# Substitutions in a nanobody against a Jeotgalicoccus DUF1027 protein

The target is a DUF1027 domain-containing protein from Jeotgalicoccus.

Target sequence: MITIDHMNFELVENYRDAFDEKVFIEKYSELLNKYDYIVGDVGYEKLRLAGFYKNSKRKVEPDKRVNAIEEYLNEYCNFGCAYFILRKVSKQELKEQAEKSVPEPTEEVNEEAGS

Starting nanobody, numbered sequentially: DVQLVESGGGLVNPGGSLRLSCAASGRDIGDFPTGWFRQAPGKEREFVVAIGLTGRTFDAVSLEGRFTISRDNAKNTVYLQINSLRPEDTAVYYCASLRSSDGFISILVKYVAYWGQGTLVTVSS

Here is the predicted structure of the unmutated complex.
């Protein structure tokens, strides 16, 4: 979990190990505070950040919704480039997660599914 | 309240194909990873396939690519296409809303956020 400006973010996708917390914090802008999701890509060795709204958000442009992330990455992140996705997590959601947490490690899925 | 409702199960012949549907309500299906699990009689629930936010999919290697997940955001629905059905594919199939941790989708049953009620697929000879 990543905290910036009293907001909490969960790393929900990290394709090809794109996420570097130090670099993300350095690149972060208050203009991103309003978004529900932050996508970072490393298409040309330099991190770029883009904000997206959850799909249910009213009165936003379609290219700014989560549904548009795939097309955005295809346009800016040539086949196979590294990217990550952060999701903003509310304080209430964090409390609920803590109450249901177990101490055991999470089993993870990558490009090859495993159990 | 989030609900996931599976449909499309039934009796099929070996070698056949079937498409299952998972209709979501209370949550947009495209905002979170979604997966399919199955539970055969007398066995533990096991991961089959998942789809992430970007449309990337992840499947259980042991299933040899016979299971394909897709998503229709306009209908708020996720599908499971099952091809080349075998008697060992007989199971209750569950749609699940998944969580992510440290950049990976969790496929552990205990960390699933929401389950559907399941739909039964029976493969006979």
């Amino acid at each position: 979990m990543i905290t910036i400006d009293h907001m909490n973010f969960e790393l929900v996708e990290n394709y090809r190990d794109a996420f570097d917390e130090k670099v993300f914090i350095e690149k972060y802008s208050e203009l991103l505070n309003k978004y529900d999701y932050i996508v970072g890509d490393v298409g040309y060795e330099k991190l770029r950040l883009a904000g997206f709204y959850k799909n249910s958000k009213r009165k936003v442009e379609p290219d700014k919704r989560v549904n548009a992330i795939e097309e955005y990455l295809n346009e800016y992140c040539n086949f196979g480039c590294a990217y990550f996705i952060l999701r903003k997590v509310s304080k209430q959601e964090l409390k609920e997660q803590a109450e249901k947490s177990v101490p055991e490690p999470t089993e993870e899925v990558n490009e090859e599914a495993g159990s | 309240d989030v609900q996931l409702v599976e449909s499309g199960g039934g009796l099929v012949n070996p070698g056949g194909s079937l498409r299952l549907s998972c209709a979501a309500s209370g949550r947009d299906i495209g905002d979170f990873p979604t997966g399919w699990f199955r539970q055969a009689p007398g066995k533990e629930r096991e991961f089959v396939v998942a789809i992430g936010l970007t449309g990337r999919t992840f499947d259980a290697v042991s299933l040899e690519g016979r299971f394909t997940i897709s998503r229709d955001n306009a209908k708020n629905t996720v599908y499971l296409q099952i091809n080349s059905l075998r008697p060992e594919d007989t199971a209750v199939y569950y749609c699940a809303s998944l969580r992510s941790s440290d950049g990976f989708i969790s496929i552990l049953v205990k960390y699933v956020a929401y389950w559907g009620q399941g739909t039964l697929v029976t493969v006979s000879s």

All structures and binding outcomes here are computed, with no experimental measurement behind them.

## The CDR1 and CDR2 contacts

The first mutant combines D31→H and F32→E in the binder's CDR1. D31 rests against target K54 and N55, hydrogen-bonding to N55 and, through its backbone, to target Y37, while F32 lies on target R87. This mutant is predicted to bind less avidly than the starting design. It cannot be placed reliably on the target, and neither substitution can be blamed alone.

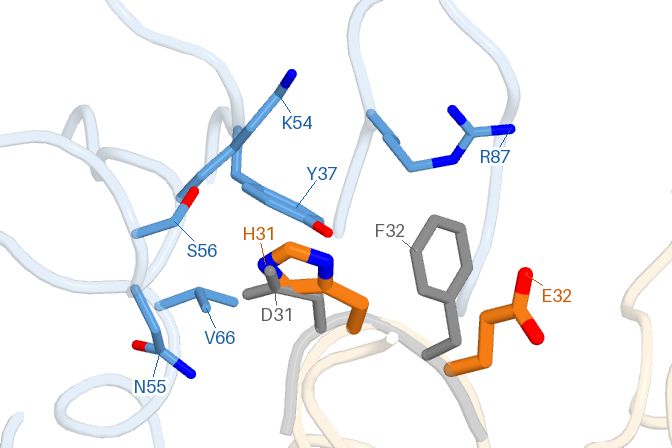
D31→H and F32→E, with old side chains gray, new ones orange, and target residues including Y37, N55 and R87 blue. Here and below, any dashes link polar atoms that lie close in one sampled model; the text goes by what most predictions agree on, which may be fewer bonds.

T54→N, in CDR2, replaces a threonine that touches and hydrogen-bonds to target Y83. With it, the binder is expected to underperform the starting design. No dependable binding geometry emerges. Asparagine can also form hydrogen bonds, so threonine's compact, branched shape may be what matters.

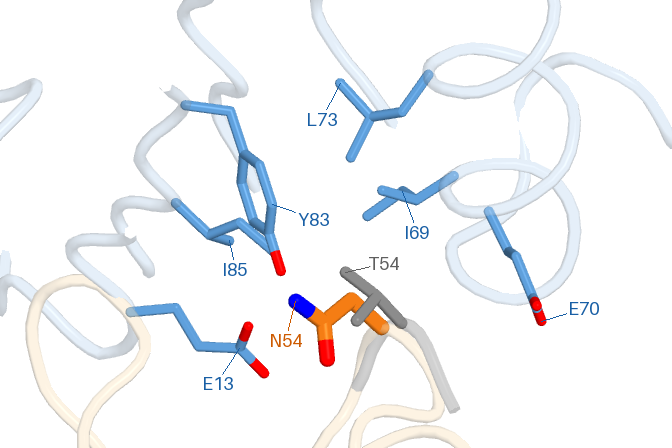
T54→N laid onto the earlier pose, near target L73, Y83 and I85.

D28→G removes a CDR1 side chain that leans on target N55 and hydrogen-bonds to it. Predicted binding goes down. The mutant's placement is uncertain, but losing a polar contact and loosening the loop are both plausible costs.

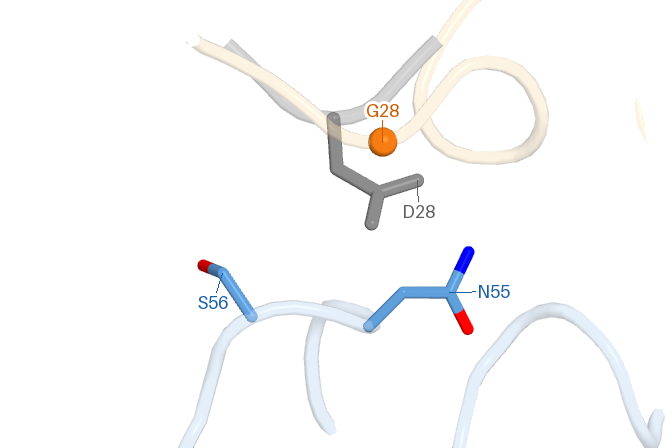
D28→G beside target N55 and S56.

The next mutant pairs T54→R, at the contact with target Y83, with D59→N, at a position lacking a steady partner. Its complex is predicted to form less readily than the starting one. The model settles on no clear arrangement; arginine may be too long for the site, although D59→N could contribute.

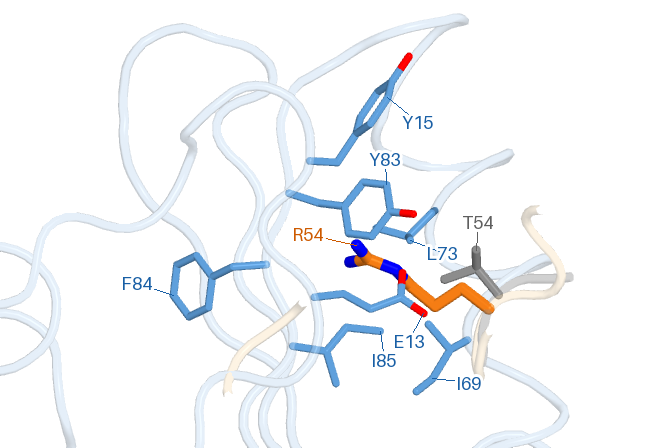
T54→R laid onto the earlier pose, among target E13, L73 and Y83.

R56→F puts an aromatic ring where the binder's arginine lies against target Y15. Computed binding is weaker. Ring stacking is conceivable, but no trustworthy pose supports it, and arginine's reach or charge may suit this surface better.

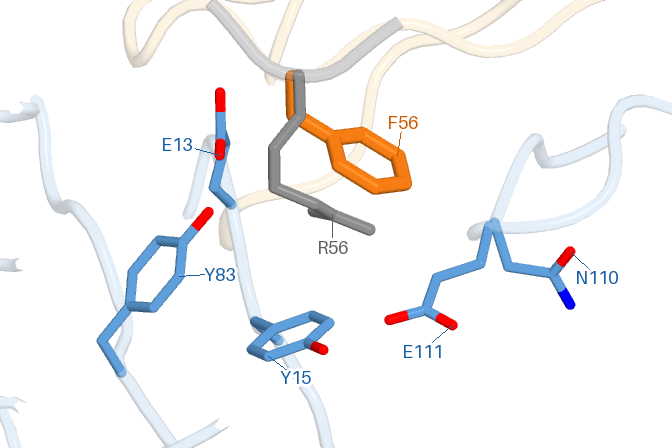
R56→F laid onto the earlier pose, near target E13, Y15 and Y83.

T54→H and F58→Y together alter the residues touching target Y83 and E111, respectively. With both, the complex is expected to be less stable, so the starting design stays. The new contacts are unresolved, though histidine continues a pattern of larger residues faring poorly at binder position 54.

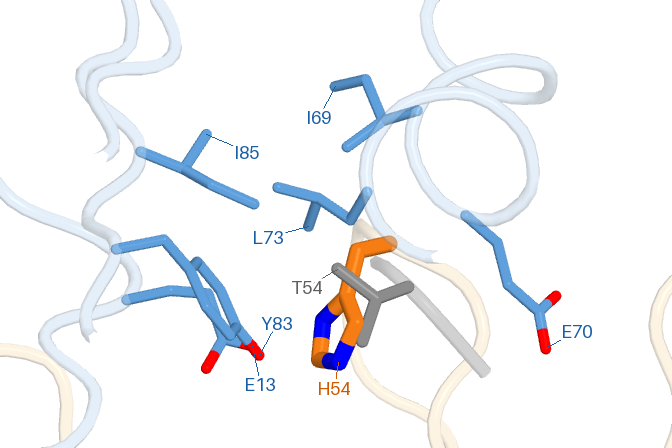
T54→H among target L73, Y83 and I85.

D31→E lengthens by one methylene the binder residue that contacts target Y37, K54 and N55. The mutant is predicted to bind far more avidly and becomes the best design so far. E31 keeps the hydrogen bonds to target Y37 and the N55 backbone, still lies against K54 and N55, and now reaches target V66. Extra reach with unchanged charge probably explains the gain, despite the loss of the N55 side-chain bond and of binder F32's contact with target R87.

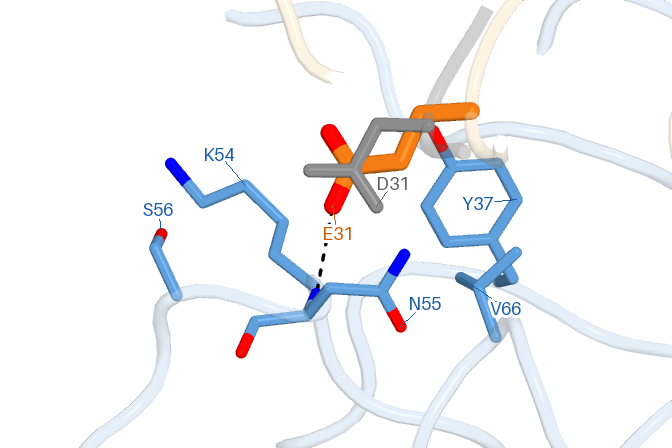
D31→E with target Y37, K54, N55 and V66.

With E31 carried forward, T54→K replaces a threonine that now touches target L73 as well as bonding to Y83. This binder is expected to fall far short of the best design so far. It has no well-defined pose, and like the other replacements for T54, lysine probably fits poorly where a small, branched side chain sat.

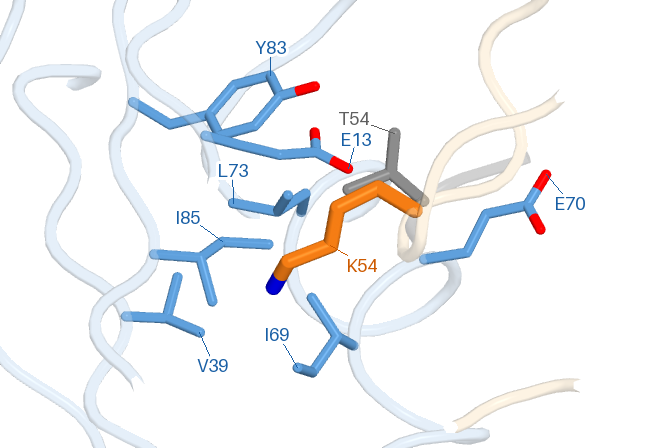
T54→K laid onto the earlier pose, near target E70, L73 and Y83.

## CDR3 and CDR1 along the target's strands and tail

E31→L removes the carboxylate beside target K54 and N55, while R99→I, in the same mutant, changes a CDR3 residue resting on target V102. Predicted binding drops sharply. No reliable complex is obtained. Leucine's side chain cannot hydrogen-bond to the target N55 backbone, a likely cost that cannot be separated from that of R99→I.

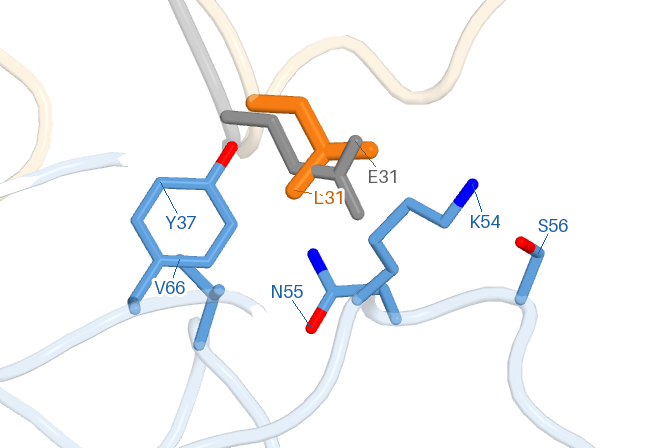
E31→L laid onto the earlier pose, beside target K54, N55 and V66.

S100→W and G103→K enlarge two small CDR3 residues. S100 touches target V12 and bonds to its backbone, and G103 pairs backbone to backbone with target L11 and N14. The complex is predicted to form less readily. The binder shifts, W100 only grazing target residues 10–12 and K103 target D17, which suggests that bulk obstructs the close approach these hydrogen bonds need.

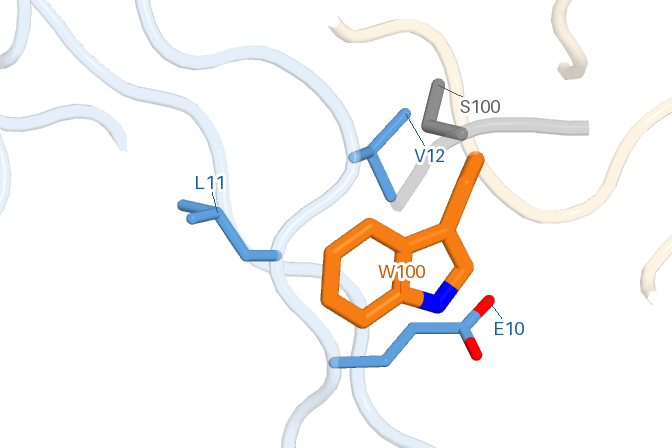
S100→W beside target E10, L11 and V12.

Y111→L removes a CDR3 ring that lies against P103, E104 and P105 in the target's C-terminal tail. The mutant is expected to outbind the best design so far, and the substitution is kept. L111 has no lasting target contact, but the pose moves: binder F32 regains target R87, P33 meets target V12, and S100 bonds to the target L11 backbone. The benefit seems indirect, and comes despite losses that include binder N73's hydrogen bond to target N67.

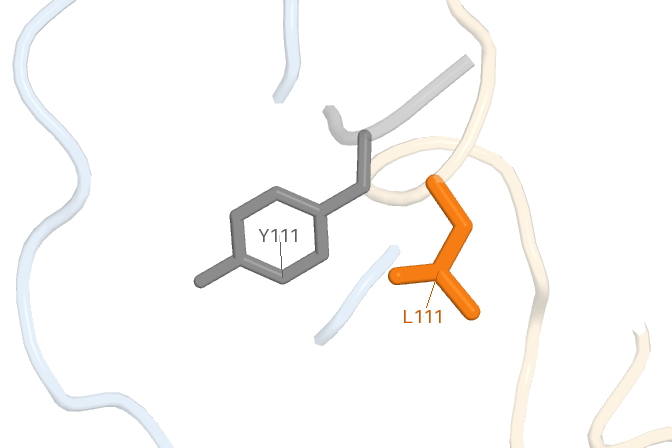
Y111→L, with the old binder laid onto the new pose and no target residue close enough to draw.

R99→F is next combined with A113→T. Binder R99 now lies against target E10 and Q97, while binder A113 only brushes target K100. Computed binding is much weaker. F99 retains the E10 contact and the T113 backbone bonds to K100, but binder S100 loses target V12 and R56 loses target Y83. Removing a positive charge beside E10 may be responsible, though the pair leaves this open.

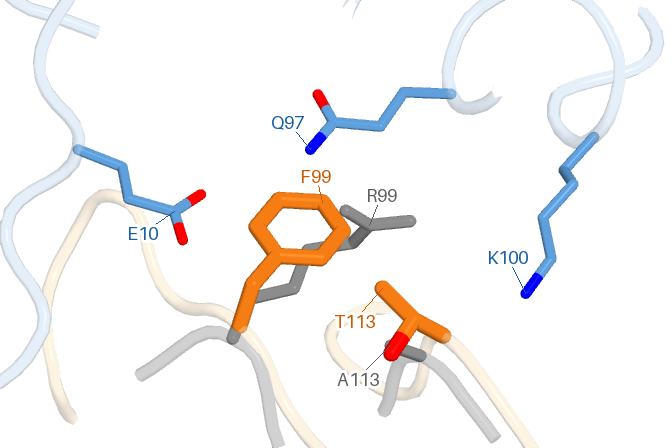
R99→F and A113→T with target E10, Q97 and K100.

K110→F replaces a binder lysine that scarcely reaches target N110. The resulting complex is predicted to be less stable. In a shifted pose, F110 skims target residues 102–104 and R99 gains a bond to target Q97, but S100 loses its hold on target L11 and V12. That loss probably outweighs the gains.

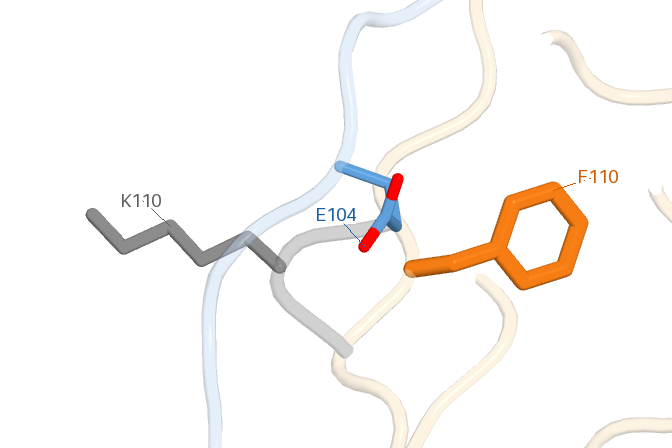
K110→F near target E104, with the old binder laid onto the new pose.

Another mutant joins E31→W, at the contact with target Y37, K54 and N55, to S101→R, where the binder's backbone pairs with that of target V12. It is predicted to bind far less avidly. Its position on the target is indeterminate. Like the histidine and leucine mutants at position 31, it gives up the acidic side chain, but again a second substitution clouds the cause.

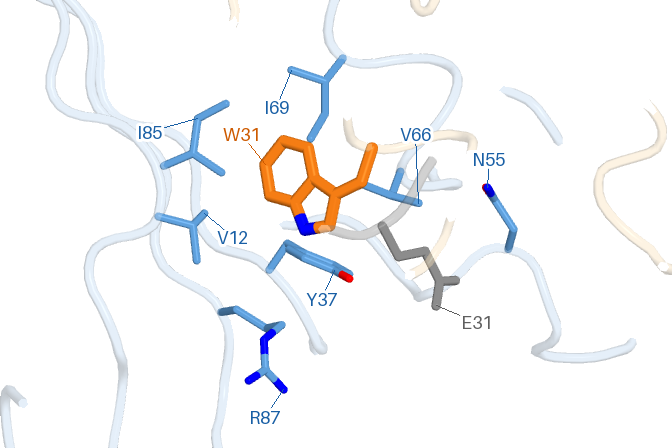
E31→W among target Y37, N55, V66 and R87.

F32→Y and S101→I change the binder's ring on target R87 and the serine paired with target V12. With both included, the binder is expected to outperform the best design so far, and it takes that place. The pose adjusts, Y32 stays on R87, and binder D28 again rests on target N55. I101 keeps the backbone bond and adds contact with target E13. Isoleucine's preference for extended backbones may favor this strand pairing, although the tyrosine could share the credit.

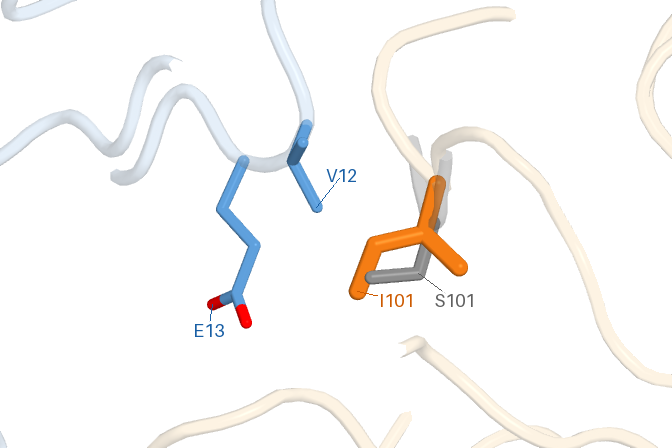
S101→I with target V12 and E13.

## The margins of CDR3 and CDR2

V109→I slightly enlarges a binder residue with no consistent target contact. Predicted binding stays about level, and valine is retained. Although the pose shifts, isoleucine finds no steady partner either, which probably explains the indifference.

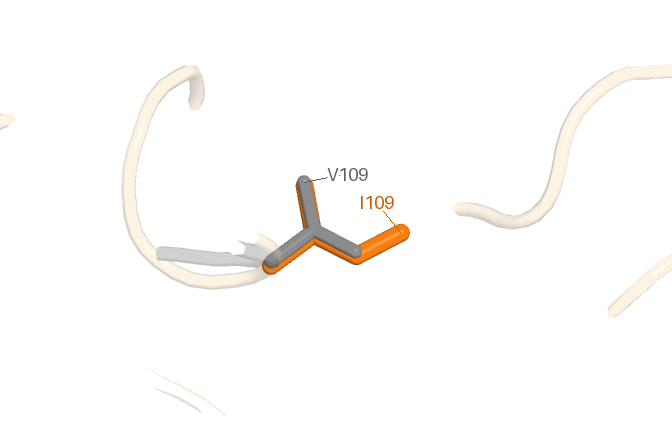
V109→I, with no target residue close enough to draw.

L108→Q makes another binder position without a regular partner polar. The complex is predicted to form less readily. Q108 only brushes the target's tail, while in the altered pose P33 leaves target V12, L53 leaves target Y37, and E31 rearranges its hydrogen bonds. The cost seems to lie in these distant changes.

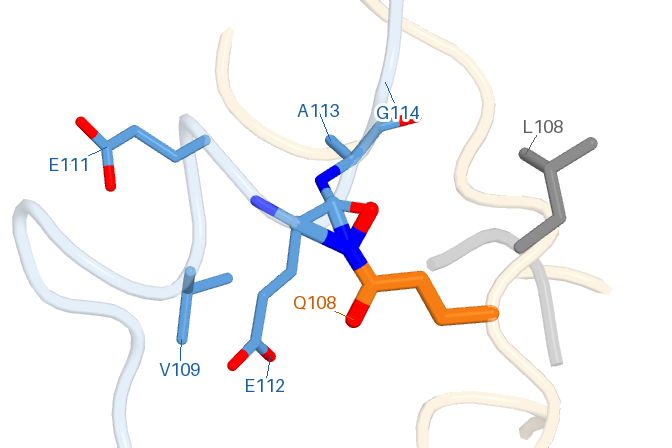
L108→Q near target V109, E111 and E112, with the old binder laid onto the new pose.

F58→Y, now alone, adds a hydroxyl to a CDR2 ring that no longer touches the target steadily. Computed binding is essentially unaltered, and the substitution is not kept. Y58 hydrogen-bonds to target E13, but binder R56 loses contact with target Y83, perhaps cancelling the gain. This hints that T54→H caused the earlier double mutant's loss, though the background differs.

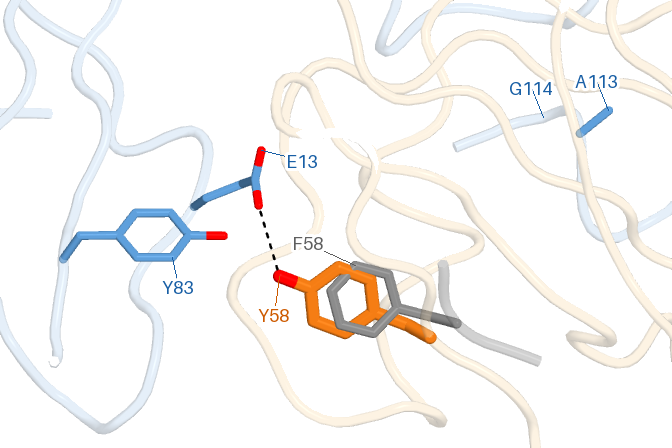
F58→Y near target E13 and Y83.

## The interface as a whole

The best design overall carries D31→E, F32→Y, S101→I and Y111→L, and is predicted to bind far better than the starting nanobody.

Final sequence: DVQLVESGGGLVNPGGSLRLSCAASGRDIGEYPTGWFRQAPGKEREFVVAIGLTGRTFDAVSLEGRFTISRDNAKNTVYLQINSLRPEDTAVYYCASLRSIDGFISILVKLVAYWGQGTLVTVSS

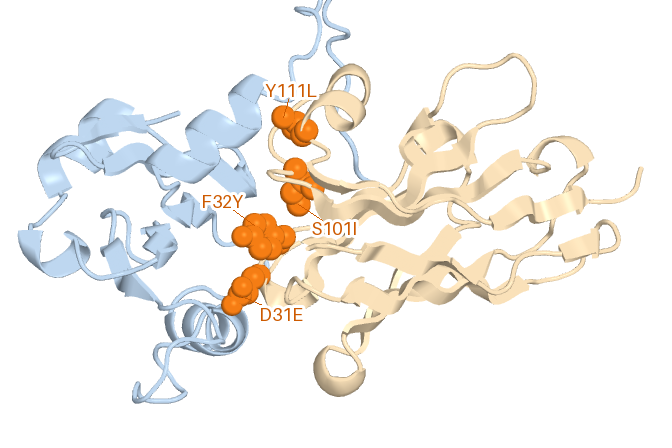
The final complex, with the target pale blue, the binder pale orange and the side chains that differ from the start as orange spheres.

In CDR1, the predictions favor aspartate at 28 for target N55, an aromatic ring at 32 against target R87, and especially glutamate at 31, which bonds to the target N55 backbone while reaching V66. In CDR2, they favor a compact threonine at 54 on target Y83 and arginine at 56 on target Y15 and Y83, alongside the unchanged L53 against target Y37 and I85.

In CDR3, the modelled interface follows the target strand from E10 to N14. Binder R99 forms a salt bridge with E10, a small serine at 100 bonds to the strand's backbone, and isoleucine at 101 pairs with V12 while covering E13. Leucine is preferred to tyrosine at binder position 111, apparently through its effect on the pose.

The predictions argue against enlarging binder position 54, removing the acidic side chains at 28 and 31, or disturbing the contacts with target L11 and V12. Glancing contacts with the target's acidic tail do not appear to make up for a loosened hold on that strand.